Side-chain swaps in a minibinder against the bacterial UPF0311 protein H0X00_16435

The starting design is a 94-residue minibinder that lays its second and third helices against the bacterial UPF0311 protein H0X00_16435.

Target sequence: MPAELAYAFSYTGRLKEPLTIGGPYGNRTVFEVIDGKVDGLGLGGEVRSGGADWMLIGADGWARLDVRAQITLSDGAAIYAYYHGFLEINEAVQAWLARDEMTSYGDHYFRTSPRFETGHPDYQWLTHTLFVGEGHFLPNRTVEYRVFKVT

Starting design: HDDYDEIEDLERRLRRLADDSPSPAERRLLRLLAAAAAYVKAELASSSSSSSSSKSSSSSSSSGKMNSNQRFFLAFARSIADNMLQQQQRRRRQ

Modelled complex:
């Protein structure tokens, strides 16, 4: 059977004003996470502060995501999330940046390869599953992802 | 005042960098960001007007302050402009 994608859960991250690092490897810009919500995994939960995207933004109009984040579910599970990804900075992304207009998942290429770690027995399946994420933008400096597991 | 001048300077920088870029992809990105800056600039001017009576002076500078979404955009676009300026300056050091 060929591999397939099945929806697993969604989460949001509300972002702080980015911090410009710069440097010799391209435009390094850090987006710290203020908070967020997790929906569809157990009873849901929250994305904690303290994570960030150490994004590298290319002159080619593509951002390369490098994210680490922490999740606390309502049942007490703690989950570490980390991922790389690609974001096309196109007209839809510009409209969100300038006018706070939300985007749809199909308006841009925004794909991630998330990984998850946890010691909570109900969620150990996360630790040996491959995932693909899709992102889009909501008002108020918020990114939302839907996460698909590879079956 | 200062916020309007900041976004106006950024818009001007982004357009100048685009005009000087030999890369179609760079030009496209810079012009997208310049258009975003122009929109934010117009919103700041409108925001200042909405807080005053119908007797707004036409000679007054905009005094609008950026909100947190606009500051987010400014920081994002400025980081790109700074990086691309450095890249263009390195290309000219021949």
């Amino acid at each position: 059977m060929p591999a397939e994608l099945a929806y697993a859960f969604s989460y949001t991250g509300r972002l702080k004003e980015p911090l410009t690092i710069g440097g010799p490897y391209g435009n390094r810009t850090v987006f710290e996470v203020i908070d967020g919500k997790v929906d569809g995994l157990g009873l849901g939960g929250e994305v904690r502060s303290g994570g960030a995207d150490w994004m590298l933004i290319g002159a080619d109009g593509w951002a390369r995501l490098d994210v680490r984040a922490q999740i606390t579910l309502s049942d007490g599970a703690a989950i570490y999330a980390y991922y790389h990804g690609f974001l096309e900075i196109n007209e839809a992304v510009q409209a969100w940046l300038a006018r706070d207009e939300m985007t749809s998942y199909g308006d841009h290429y925004f794909r991630t390869s998330p990984r998850f770690e946890t010691g909570h027995p109900d969620y150990q399946w996360l630790t040996h599953t491959l995932f693909v994420g899709e992102g889009h933008f909501l008002p108020n400096r918020t990114v939302e992802y839907r996460v698909f597991k590879v079956t | 005042h200062d916020d309007y001048d900041e976004i106006e300077d950024l818009e001007r920088r982004l357009r100048r960098l685009a005009d000087d870029s030999p890369s179609p992809a760079e030009r496209r990105l810079l012009r997208l960001l310049a258009a975003a800056a122009a929109y934010v600039k117009a919103e700041l001017a409108s925001s200042s007007s909405s807080s005053s009576s119908s007797k707004s002076s036409s000679s007054s500078s905009s005094s609008g302050k950026m909100n947190s979404n606009q500051r987010f955009f400014l920081a994002f676009a400025r980081s790109i402009a700074d990086n691309m300026l450095q890249q263009q300056q390195r290309r000219r050091r021949q």

Binder helix 2 runs from the target's A59 to G61 segment along the target helix spanning E91 to R99. Helix 3 crosses the target's hydrophobic F31, I57 and L97 and reaches the surrounding loops. All structures and binding effects described here are computed, not measured. Each round modifies the current lead, initially the starting design, and swaps carry forward only if predicted binding improves.

Round 1 makes S79T in helix 3, where serine touches target T20 and hydrogen-bonds to N27 and T29. Predicted binding is greatly reduced, and the binder cannot be placed reliably. Threonine keeps the hydroxyl, so its added methyl may crowd the site.

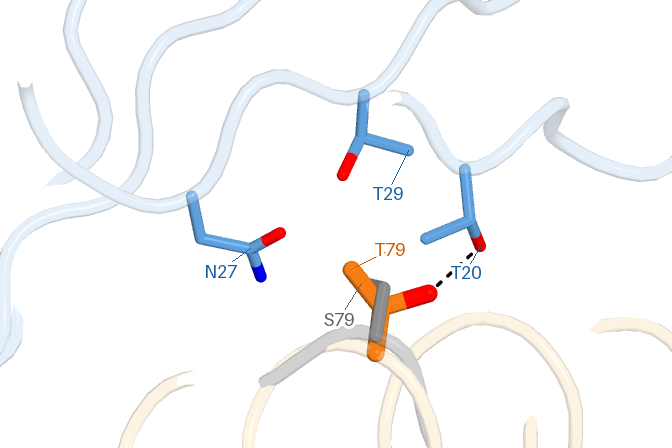
S79T is shown near target T20, N27 and T29, with the old side chain gray, the new one orange and target residues blue. Here and below, any dashes link polar atoms that lie close in one sampled model; some don't hold up in repeat predictions, and the text doesn't count them.

Round 2 tests Y39Q in helix 2, replacing a ring that rests on target A98 and R99. By the model, this variant is much less likely to bind. Glutamine reaches only R99, and binder A36 also loses target A98, although binder F73 gains it. A broad ring probably covers this helix end better than a flexible amide.

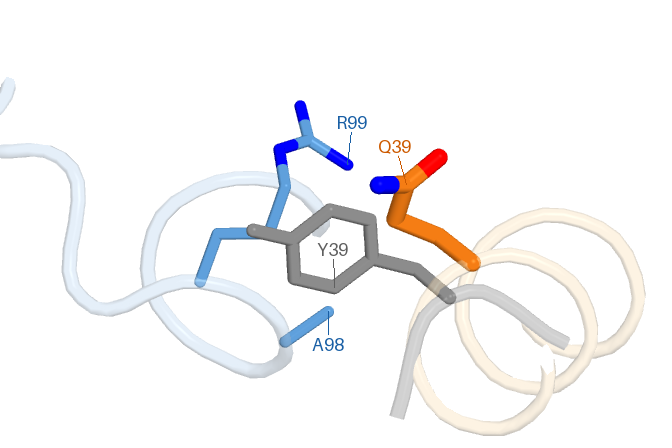
Y39Q is shown with target A98 and R99.

Round 3 replaces the same tyrosine over target A98 and R99 through Y39P. Predicted binding falls sharply, with no dependable pose. Proline removes the ring and a backbone hydrogen-bond donor, so it may also distort helix 2.

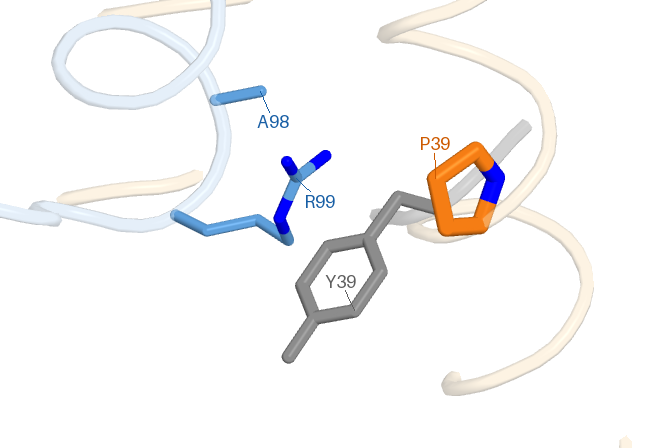
Y39P appears beside target A98 and R99.

Round 4 introduces F72L in helix 3, where phenylalanine nestles among target L15, K16, P18, F31, W96, L97 and R141. The model finds binding far less likely and gives no clear placement. Leucine is hydrophobic too, which suggests that the pocket needs the ring's size and flat shape.

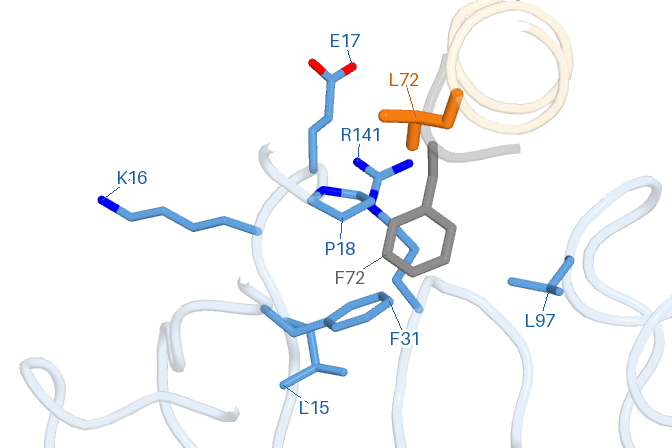
F72L is drawn among target residues including L15, P18, F31 and L97.

Round 5 applies F72N+F73G to that pocket ring and its neighbor, which leans on target L97. Predicted binding is much reduced, and the pose is uncertain. Lost nonpolar surface and glycine's tendency to loosen helices could both contribute.

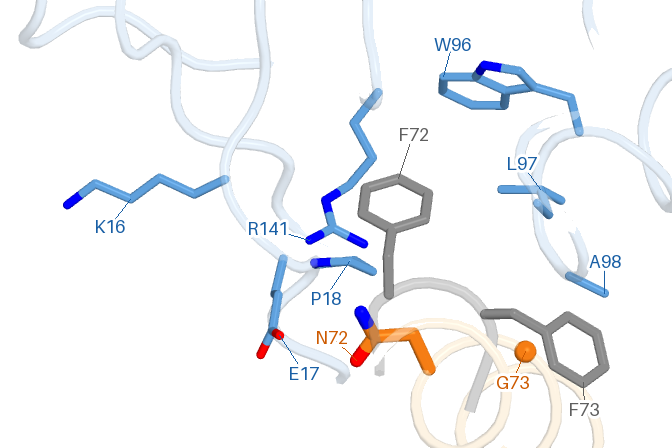
F72N+F73G is shown with target residues including P18, W96, L97 and R141.

Round 6 tries F72M in the same pocket, between target F31, W96 and the nearby loops. Binding becomes far less likely in the model. Methionine retains only target P18 and R141, and helix 2 loses contact with target A98. A slender, flexible chain apparently cannot fill the space as phenylalanine does.

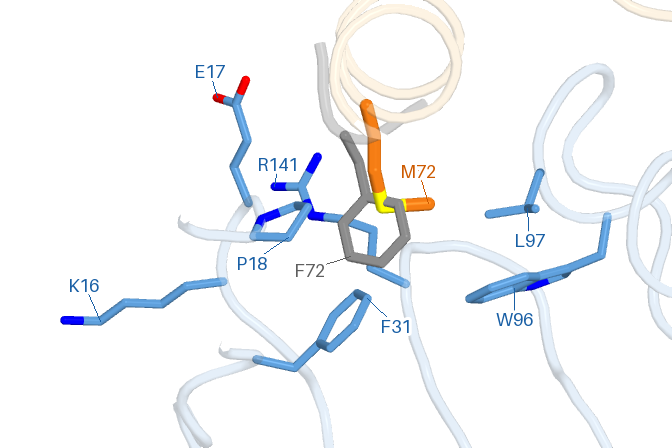
F72M appears with target residues including P18, F31, W96 and R141.

Round 7 makes L32N+I80L, where binder L32 lies against target N90 and E91 and binder I80 against target I57. The result is a large reduction in predicted binding. The asparagine keeps only target E91, the new leucine merely grazes N27, I57 and G58, and binder A36 loses target Q94 and A98. Looser packing on both helices is plausible, but neither swap is isolated.

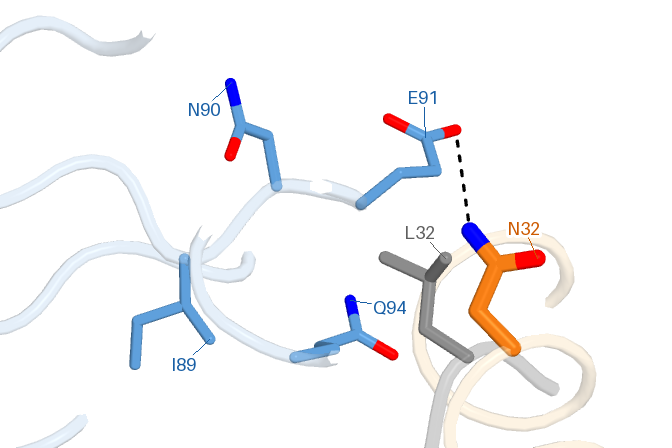
L32N is shown with target I89, N90, E91 and Q94.

Round 8 changes only the leucine beside target N90 and E91, through L32I. Predicted binding is reduced. Isoleucine keeps both contacts and adds target Q94, but binder A36 and Y39 lose target A98. Branching close to the backbone may shift how helix 2 sits.

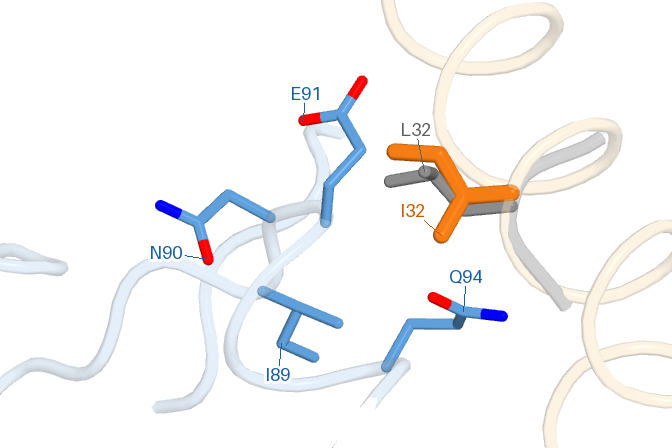
L32I is drawn beside target I89, N90, E91 and Q94.

Round 9 tests Y39F+S79R, altering the ring on target A98 and R99 and the serine by target T20, N27 and T29. The variant is far less likely to bind, by the model, and has no trustworthy pose. Arginine may be too bulky at position 79, although loss of the tyrosine hydroxyl could also matter.

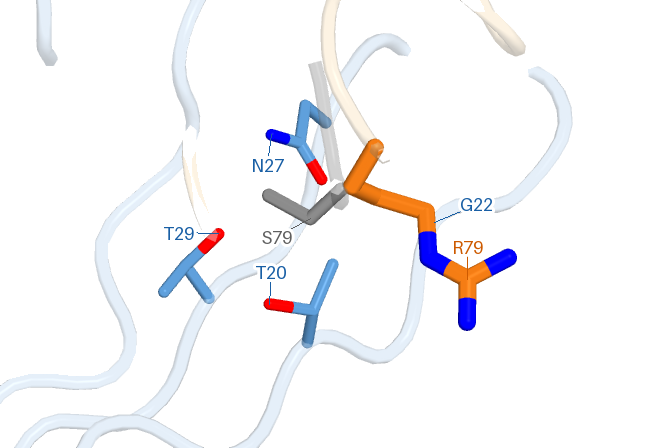
S79R appears with target T20, G22, N27 and T29.

Round 10 makes E26F in helix 2, where glutamate touches target A59. Predicted binding drops steeply, and the binder's position is unresolved. A rigid ring may fit poorly against this loop, but there are no reliable contacts to explain the result.

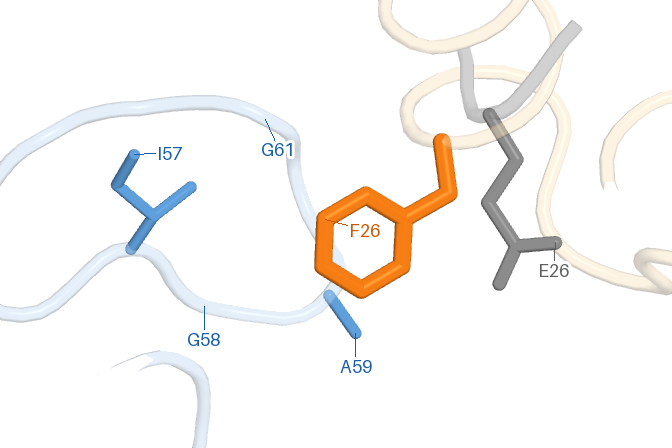
E26F is shown near target I57, G58, A59 and G61.

Round 11 introduces F73N+Q87N in helix 3, where the phenylalanine meets target L97 and the glutamine just brushes target A59. The model makes binding much less likely. Binder N73 still touches target L97 and hydrogen-bonds to the backbone of W96 and L97, while binder N87 has no consistent partner. Binder F72 loses target L97, suggesting that the new polar bonds do not make up for weaker hydrophobic packing.

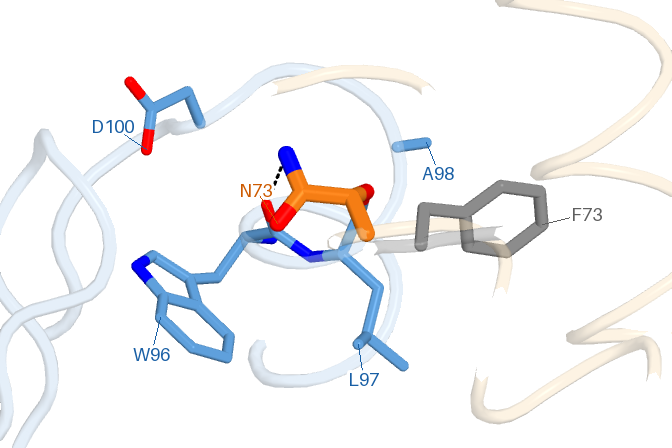
F73N is drawn with target W96, L97, A98 and D100.

Round 12 tries S68E in helix 3, at a serine that hydrogen-bonds to target R141. Predicted binding is improved, and this variant becomes the current lead. Glutamate lies along R141 and forms a salt bridge with it, while binder S79 loses its hydrogen bond to target T29. Greater reach and a complementary charge probably account for the gain.

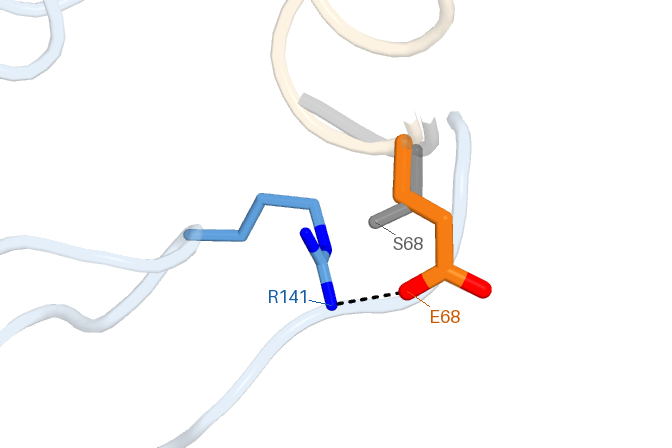
S68E is shown beside target R141.

Round 13 adds L29K+F72K to the current lead, in which L29 contacts target A59, G61 and I89 and F72 occupies the pocket by target F31. Predicted binding is greatly reduced, with no reliable arrangement of the complex. Both swaps put charge where nonpolar side chains were packed, which is likely to be costly.

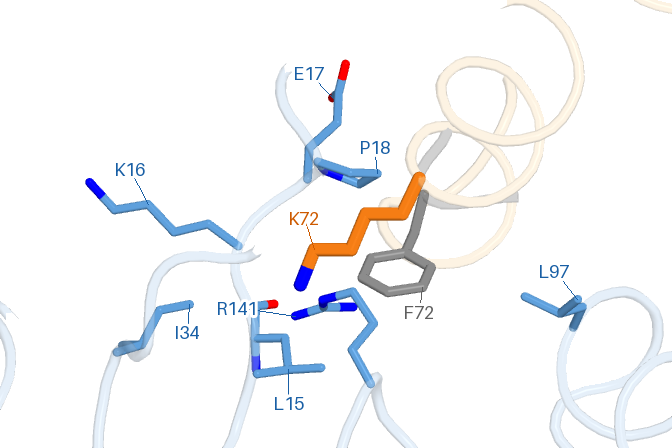
F72K, laid onto the earlier design's pose, is shown with target residues including L15, P18, L97 and R141.

Round 14 makes R28Q+F76Y. In helix 2, R28 forms a salt bridge with target E91, and in helix 3, F76 sits on target F31, I57 and L97. The model rates binding far less likely and cannot settle on a pose. Removing the charge pair, pushing a hydroxyl into a hydrophobic patch, or both may be responsible.

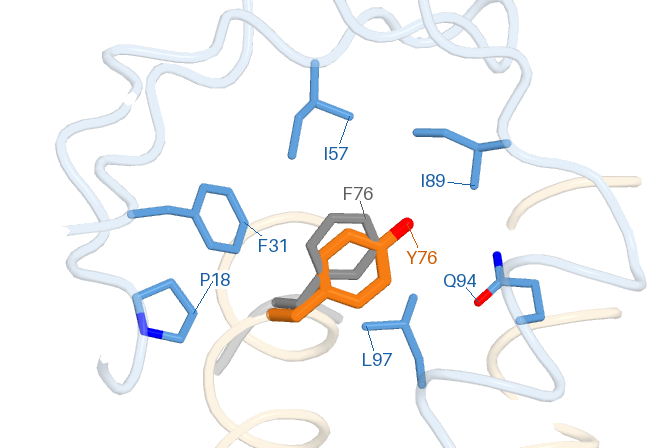
F76Y appears among target residues including F31, I57, I89 and L97.

Round 15 tests A35L+F72M, changing a helix 2 alanine that skims target Q94 along with the pocket phenylalanine. Predicted binding falls far below that of the current lead, and placement is uncertain. F72M alone caused a large predicted loss in round 6, and the larger side chain at position 35 evidently does not compensate.

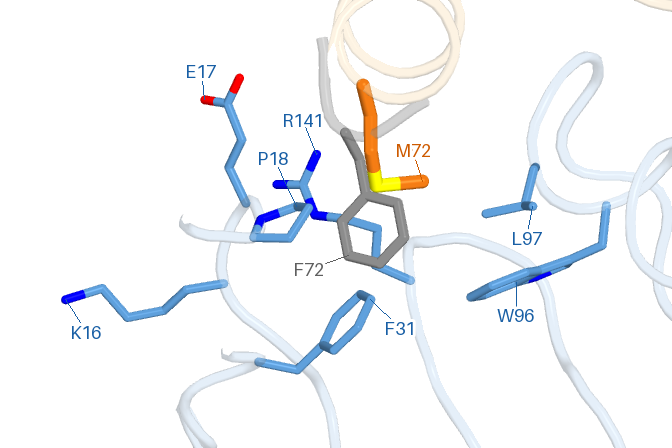
F72M is drawn near target residues including P18, F31, L97 and R141.

Round 16 applies F73Y+N83D to helix 3 residues that touch target L97 and N27, respectively. By the model, the variant is less likely to bind. Both contacts persist, but helix 2 changes partners: binder R28 loses its salt bridge to target E91, and target Q94 meets binder L33 instead of A36. The contacts at the swapped positions do not explain the loss.

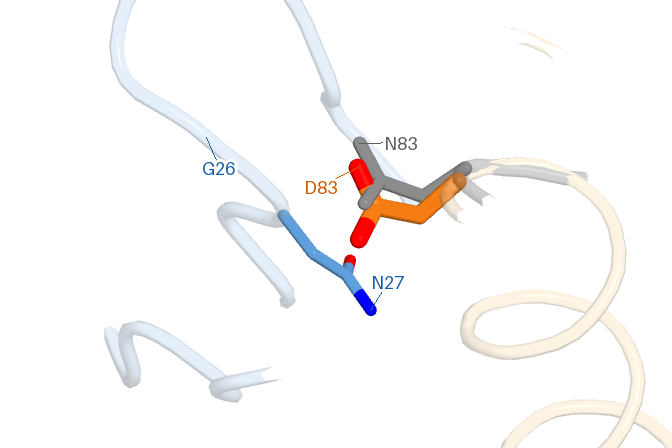
N83D is shown with target G26 and N27.

Round 17 introduces S79G+N83H, where the serine touches target T20 and hydrogen-bonds to N27, and the asparagine also rests on N27. The variant is more likely to bind, by the model, and becomes the current lead. Glycine only lightly meets T20 and N27, histidine covers target G26 as well as N27, and binder F72 gains target E17. A smaller residue may let helix 3 settle while the ring covers more of the loop, but the two effects cannot be separated.

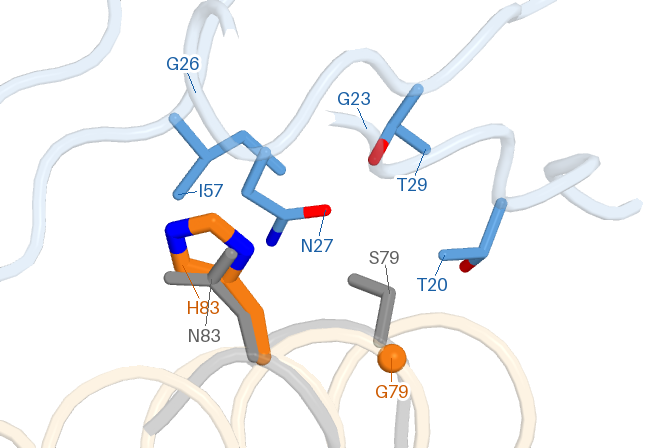
S79G+N83H appears with target residues including T20, G26, N27 and T29.

Round 18 makes F72H, replacing the ring now surrounded by target L15, K16, E17, P18, F31, W96, L97 and R141. Predicted binding is sharply reduced. Histidine hydrogen-bonds to target R141 and the E17 backbone but loses L15, F31, W96 and L97. The polar ring seems to favor the pocket's rim over its hydrophobic interior.

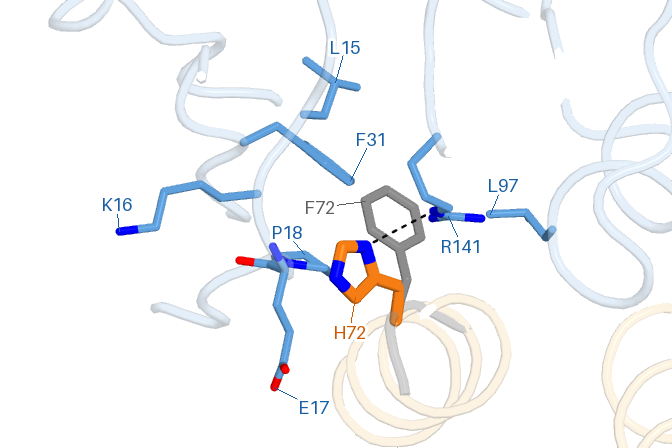
F72H is drawn among target residues including E17, P18, F31 and R141.

The best design overall carries S68E+S79G+N83H. Its predicted binding is greatly improved over the start, and its interface is modelled with confidence.

Final design: HDDYDEIEDLERRLRRLADDSPSPAERRLLRLLAAAAAYVKAELASSSSSSSSSKSSSSSSSSGKMNENQRFFLAFARGIADHMLQQQQRRRRQ

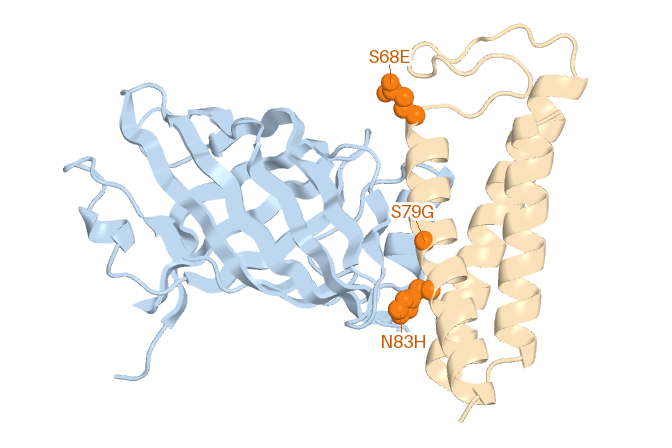
The whole final complex is shown with the target pale blue, the binder pale orange and the side chains that differ from the start as orange spheres.

Against this target, the predictions favor a hydrophobic center on binder helix 3. The clearest preference is for F72 in the pocket lined by target L15, P18, F31, W96 and L97, where leucine, methionine and histidine each fall far short. Binder F73, F76 and I80 extend this center over target L97, F31 and I57, though they were changed only in paired swaps. On helix 2, the predictions favor leucine at 32 and tyrosine at 39 against the target helix, glutamate at 26 and, on paired evidence, keeping R28 and L29.

At the edges, the model favors glutamate at binder position 68 to pair with target R141, and glycine at 79 together with histidine at 83 beside target N27. It argues against added bulk at 79, proline at 39 and trading central hydrophobic packing for polar or charged groups, even when they form new hydrogen bonds.